# Tuning a minibinder against Hfq

The target is the RNA-binding protein Hfq from Baumannia cicadellinicola subsp. Homalodisca coagulata.

Target sequence: MAQGQSLQDIFLNVLRRERIQVSIYLFNGIKLQGHIESFDQFVIVLKNTISQMVYKHAVSTIVPSKFVSHYANNSSNYSNHSGDRN

Starting binder, 66 residues: ENSFFSSSPSDVEIREIVGLLKQLREARRRGDEEEVERIKKELYKVVRRFAERNGAGAFIFLFDLQ

Structure prediction before any mutation:
């Protein structure tokens, strides 16, 4: 395991400060989307049209959706040549 | 199939990671430390393959909370 909890806090704070859109995947299969408004040791406050409190115990994975989109968009070959086999 | 070209970072790939994290929580509840370490190694490999397949470092935070 290469990453510690302090790295998680640093990353969460960057997501909060930069207002980066995220997807939060919960262990029960629910997927939430929004940006991180605030967080502490036990909870994350996720904002979209409303603010909702998400307990960290329920969270499996946090994925920056904007960052994932940048991968797909940076491949110009991907956008022009893909899908021919459809 | 065209899965290799359609295989962008997706819900399906992330839910594979979520499934392993569920197994990790269960192993911890049982106190099965050997299984915990095995699953952590598997998670590391899956996340690494995900990042290699989909380009640069996707920032996927795995909440490995107790």
């Amino acid at each position: 395991m290469a990453q510690g909890q302090s790295l998680q806090d640093i990353f969460l704070n960057v997501l909060r400060r930069e207002r980066i859109q995220v997807s939060i995947y919960l262990f029960n299969g629910i997927k939430l989307q929004g940006h991180i408004e605030s967080f502490d040791q036990f909870v994350i406050v996720l904002k979209n049209t409303i603010s909702q409190m998400v307990y960290k115990h329920a969270v499996s994975t946090i994925v920056p959706s904007k960052f994932v989109s940048h991968y797909a968009n940076n491949s110009s070959n991907y956008s022009n040549h893909s899908g021919d086999r459809n | 199939e065209n899965s290799f070209f359609s295989s962008s970072p997706s819900d399906v790939e992330i839910r594979e990671i979520v499934g392993l994290l569920k197994q990790l929580r269960e192993a911890r509840r049982r106190g099965d430390e050997e299984e915990v370490e095995r699953i952590k190694k598997e998670l590391y490999k899956v996340v690494r393959r995900f990042a290699e397949r989909n380009g640069a470092g996707a920032f996927i935070f795995l909440f490995d909370l107790q």

At the site, the binder's first helix covers target Y25 and F27, while a short binder strand pairs with the backbone of target S60 and I62. All structures and binding changes here come from computation, not experiment. Each mutant is compared with the template, the best design so far.

## 1. F59Q

Binder loop residue F59 rests against target F11, P64 and F67. What happens when glutamine replaces it?

Prediction: Binding is slightly stronger, and this mutant becomes the template. Q59 leaves target F11 but keeps P64 and F67 and hydrogen-bonds to the V68 backbone, which may explain the small gain.

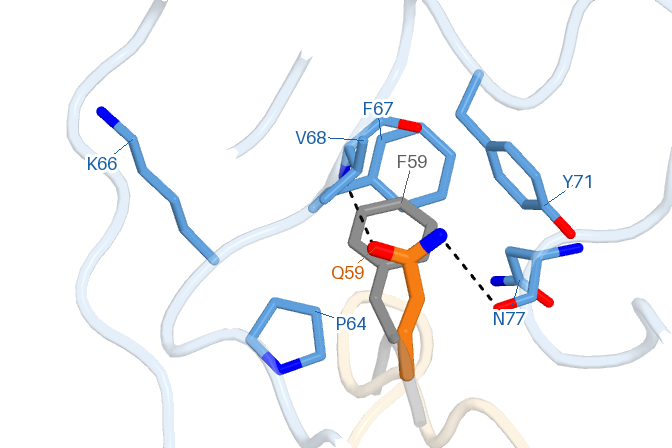
F59Q near target P64, F67 and V68, with the old binder overlaid on the new pose (old side chain gray, new orange, target blue). These views use one predicted model apiece and draw its polar contacts as dashes; the description keeps to bonds found in a majority of the models.

## 2. L65V

Binder loop residue L65 has no lasting target contact. Does a smaller side chain matter?

Prediction: Binding is about the same, so the template stays. The pose shifts, but V65 also finds no steady partner.

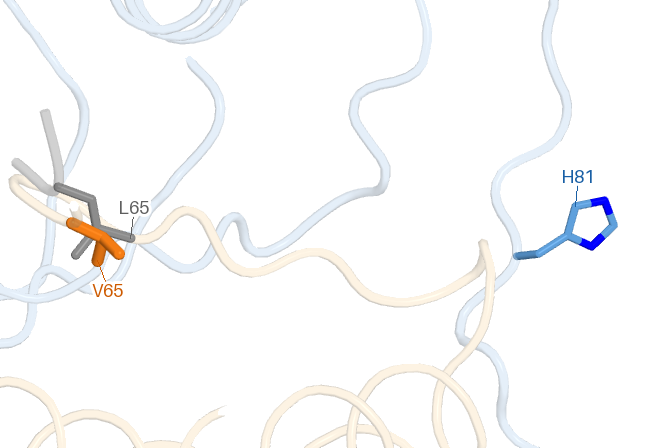
L65V beside target H81.

## 3. V18N and F61H

Binder V18, in the first helix, touches target Y25 and S60. Binder strand residue F61 touches target F11 and pairs with I62. Can both become more polar?

Prediction: Binding is far weaker, and the pair is dropped. No reliable pose emerges. Lost hydrophobic packing is a plausible cause, though neither substitution can be singled out.

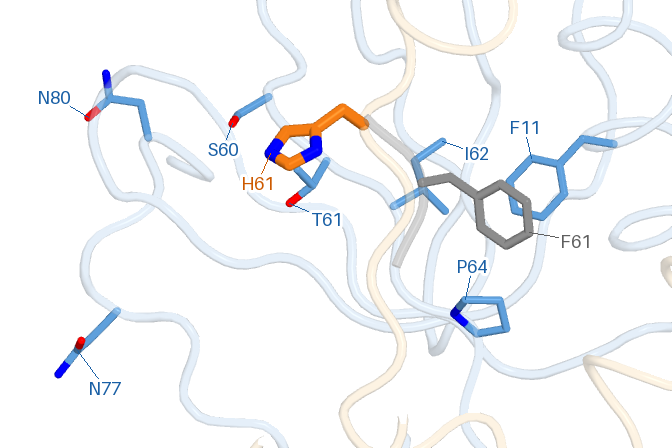
F61H near target F11 and I62.

## 4. R15F and Q59I

Binder R15, in the first helix, touches target Y25 and bonds to the G29 backbone. Binder Q59 meets target P64, F67 and V68. How do hydrophobic replacements fare?

Prediction: Little changes in binding, and the template stands. Binder F15 lies against target Y25 and G29, while binder I59 moves to target V63. New contacts may offset the lost hydrogen bonds.

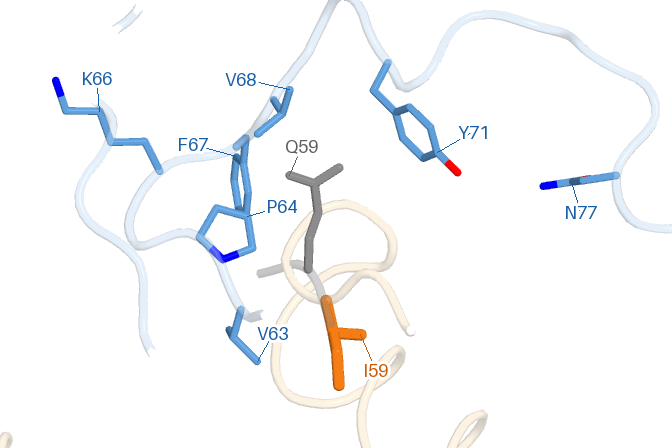
Q59I with target V63, P64, F67 and V68.

## 5. D11F and L21Y

In the first helix, binder D11 hydrogen-bonds to target Y25 and forms a salt bridge with K31. Binder L21 touches target F27 and S60. What do aromatic rings do here?

Prediction: Binding weakens, so neither is kept. The pose is uncertain, leaving the lost charge and added bulk as possible causes only.

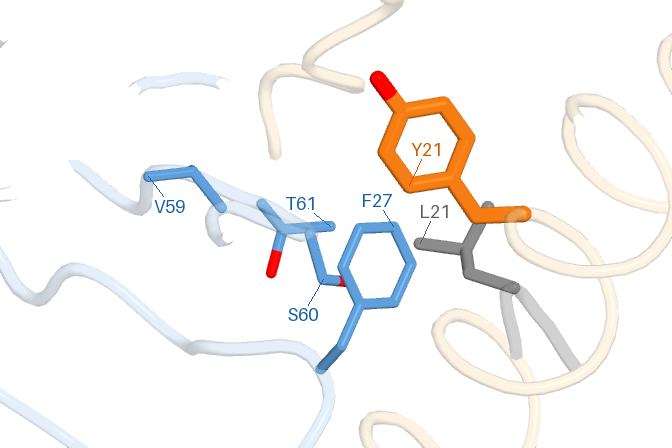
L21Y near target F27 and S60.

## 6. I14M and I60L

Binder I14, in the first helix, contacts target Y25 and V63. Binder loop residue I60 contacts target T61 and V63. What if other hydrophobic residues take their places?

Prediction: This mutant binds more weakly and is set aside. There is no dependable pose, but isoleucine's branched shape may matter at one or both positions.

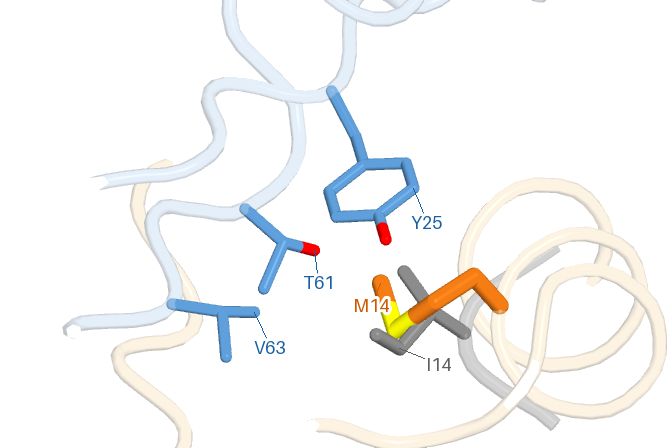
I14M with target Y25, T61 and V63.

## 7. Q59W

Binder Q59 touches target P64 and F67 and bonds to the V68 backbone. How does tryptophan compare?

Prediction: Binding holds roughly level, and Q59 stays. W59 keeps target P64 and F67 but loses V68, suggesting that the hydrogen bond is dispensable.

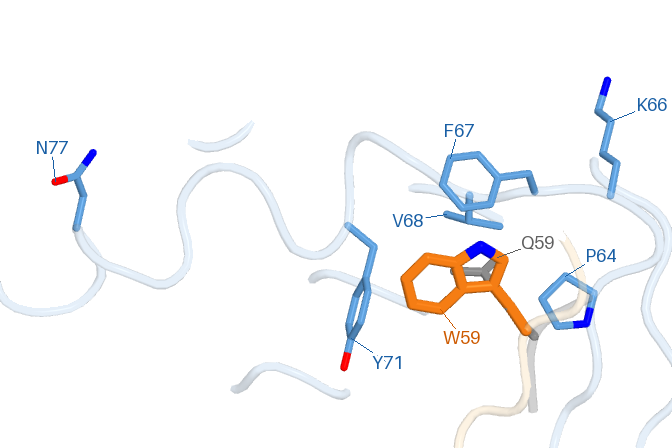
Q59W near target P64, F67 and V68.

## 8. Y44T and Q59V

Binder Y44, in the second helix, grazes target Y78, while binder Q59 meets target P64, F67 and V68. What if both shrink?

Prediction: There is no clear change in binding, and the template remains. T44 has no steady partner, and binder V59 retains only target P64. In the shifted pose, a salt bridge from binder E1 to target K31 may compensate.

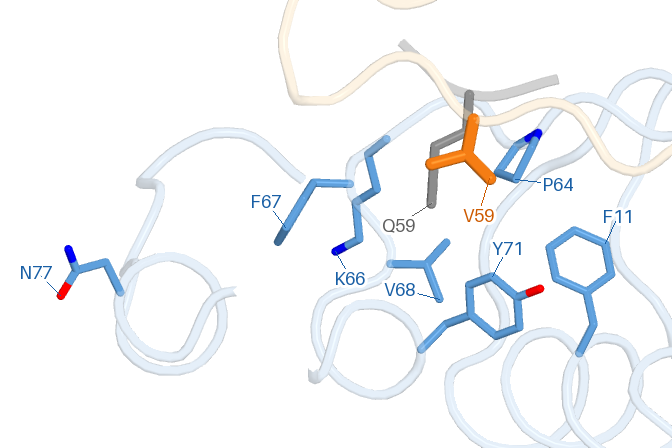
Q59V with target P64, F67 and V68.

## 9. K22R and Y44R

Binder K22, in the first helix, leans on target F27, and binder Y44 brushes target Y78. What does arginine do at both?

Prediction: Binding strengthens, and both substitutions join the template. R22 still touches target F27, while R44 has no stable contact. Arginine's flat, charged end can suit aromatic rings, but these contacts do not explain the gain.

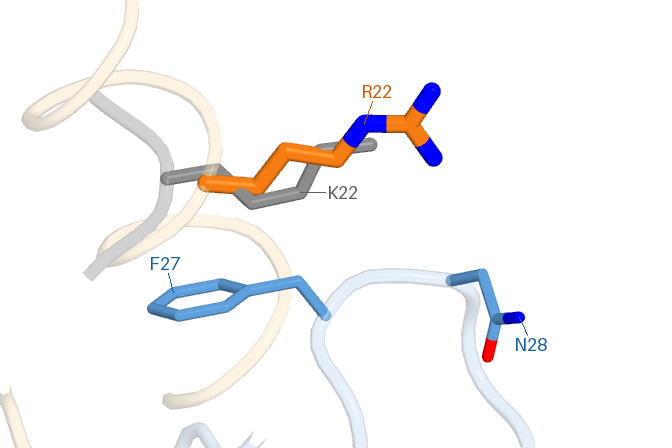
K22R beside target F27 and N28.

## 10. Q59R

Binder Q59 still contacts target P64, F67 and V68. How does a positive charge fare there?

Prediction: Binding is weaker, so glutamine remains. R59 trades target V68 for N73, and binder R15, R25 and I60 lose contacts. Since other mutants give up V68 without penalty, the charge or the wider rearrangement may be responsible.

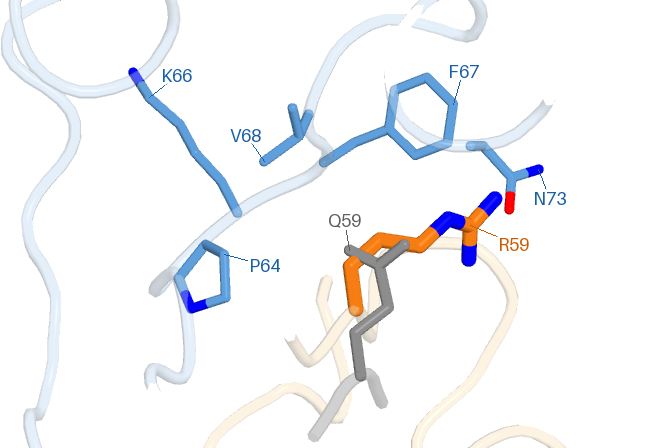
Q59R near target P64, F67, V68 and N73.

## 11. Q59M and F61S

Binder Q59 bonds to target V68, while binder F61 touches target F11 and pairs with I62. What follows from methionine and serine?

Prediction: Weaker binding leaves the template as it is. M59 contacts target F11 and Y71. S61 still touches target F11 but loses the I62 pairing, hinting that a large ring helps seat the strand. Either substitution could contribute.

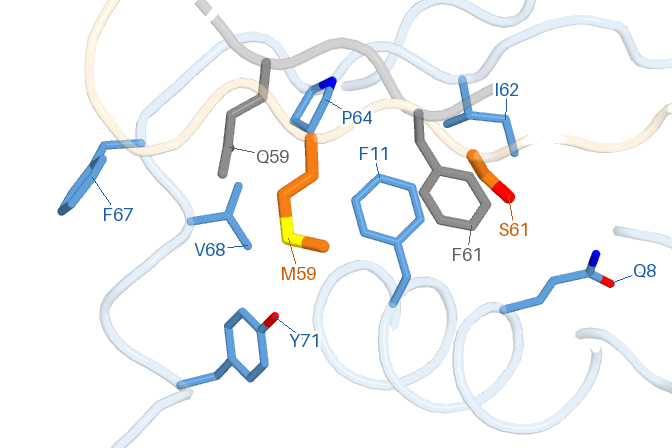
Q59M and F61S with target F11, I62 and Y71.

## 12. D11E and F61Y

Binder D11 engages target Y25 and K31, and binder F61 engages target F11 and I62. Do close chemical relatives make a difference?

Prediction: The pair binds more strongly and is carried forward. E11 loses steady contact in the shifted pose, while Y61 keeps the strand pairing and adds target Q8. Tyrosine may suit this mixed polar and aromatic patch, but its effect is not isolated.

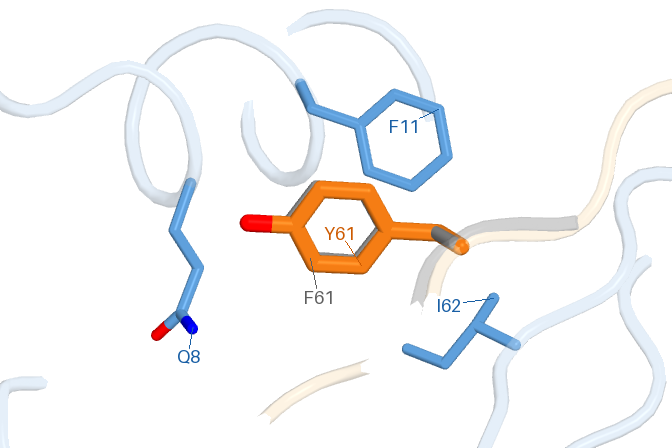
F61Y with target Q8, F11 and I62.

## 13. K45R

Binder K45, in the second helix, has no regular target partner. Does another positive residue change anything?

Prediction: Binding is essentially unchanged, and K45 stays. R45 also lacks steady contact, a likely reason for the tie.

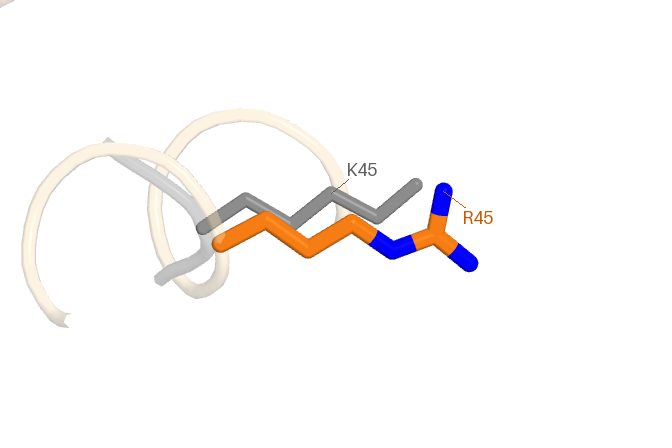
K45R, with no target residue near enough to draw.

## 14. N2P and A51Y

Neither binder N2, in the opening loop, nor A51, in the second helix, consistently touches the target. What do proline and tyrosine bring?

Prediction: Stronger binding makes this the new template. P2 remains unengaged, but Y51 hydrogen-bonds to target N73 and S75 and rests against S75 and S76. That reach may help, although P2 and the shifted pose, which lets binder E11 meet target Y25 and K31, could also matter.

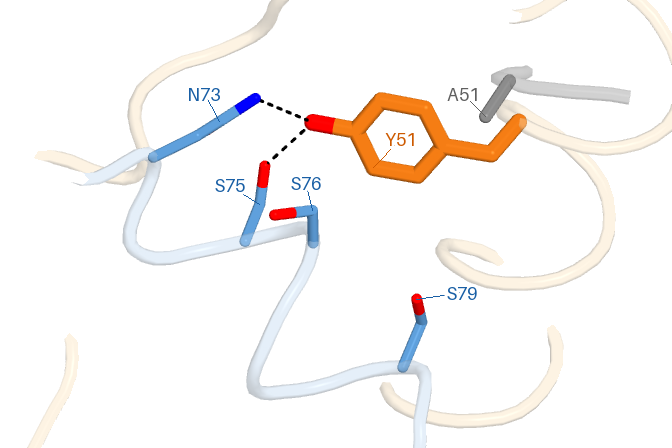
A51Y near target N73, S75 and S76.

## 15. G57E and L65V

In the binder's loops, G57 skims target F67 and L65 lies against target Y78. What if the first grows and the second shrinks?

Prediction: Binding comes out stronger, and both are kept. E57 now presses against target F67, V65 only grazes target Y78, and binder Q59 gains target N73. L65V alone is neutral in mutant 2, which points tentatively to G57E, but that template differs.

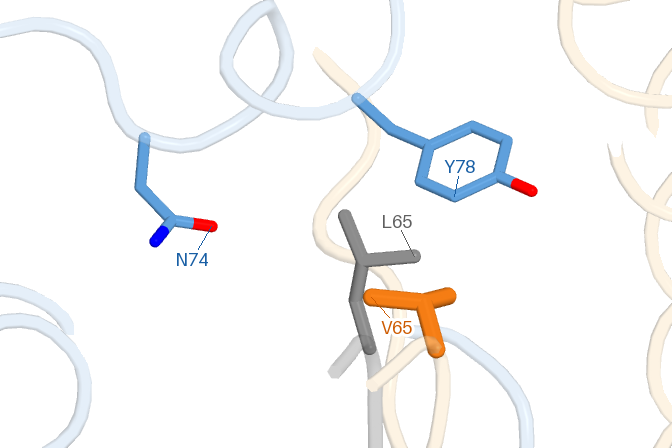
L65V beside target N74 and Y78.

## 16. S10M

Binder S10, early in the first helix, makes no sustained target contact. Does methionine matter here?

Prediction: The mutant binds more strongly and is adopted. M10 finds no steady partner, and binder E57 loses target F67, so the contacts leave this gain unexplained.

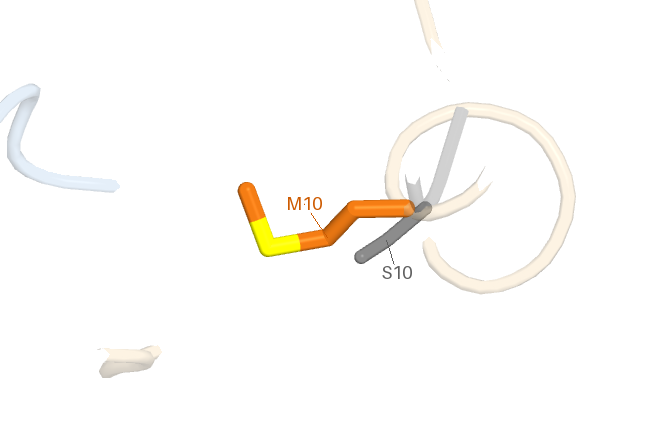
S10M, with no target residue within drawing range.

## What Hfq wants from a binder

Mutant 16 is the best overall, with far stronger predicted binding than the start. It carries N2P, S10M, D11E, K22R, Y44R, A51Y, G57E, F59Q, F61Y and L65V.

Final sequence: EPSFFSSSPMEVEIREIVGLLRQLREARRRGDEEEVERIKKELRKVVRRFYERNGAEAQIYLFDVQ

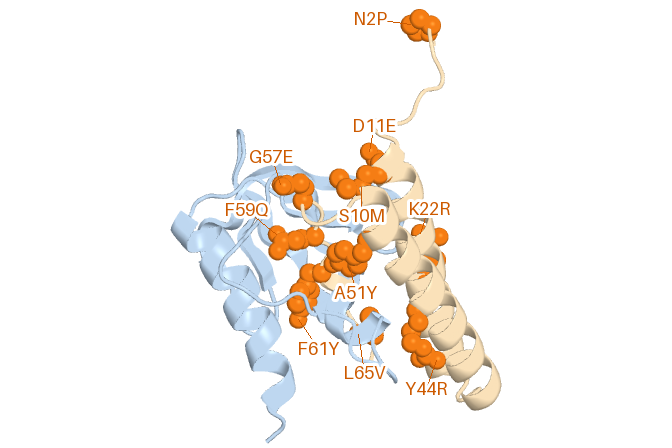
The final complex, with the target pale blue, the binder pale orange and changed side chains as orange spheres.

The predictions favor a first helix with hydrophobic I14 and V18 over target Y25, an acidic residue at binder position 11 near target K31, and arginines at 15, 22 and 25 against the rings of target Y25 and F27. They also favor aromatic Y61 and F63 on the binder strand paired with target I62 and S60, and binder I60 against target T61 and V63.

At binder position 59, glutamine reaches the target V68 backbone, though tryptophan does about as well. The second helix covers target S75, Y78 and S79, with binder Y51 offering both a ring and a hydrogen bond.

The predictions disfavor arginine at binder position 59. They also caution against smaller polar residues at 61, asparagine at 18, aromatics at 11 and 21, and replacing the isoleucines at 14 and 60, though these warnings rest on paired substitutions.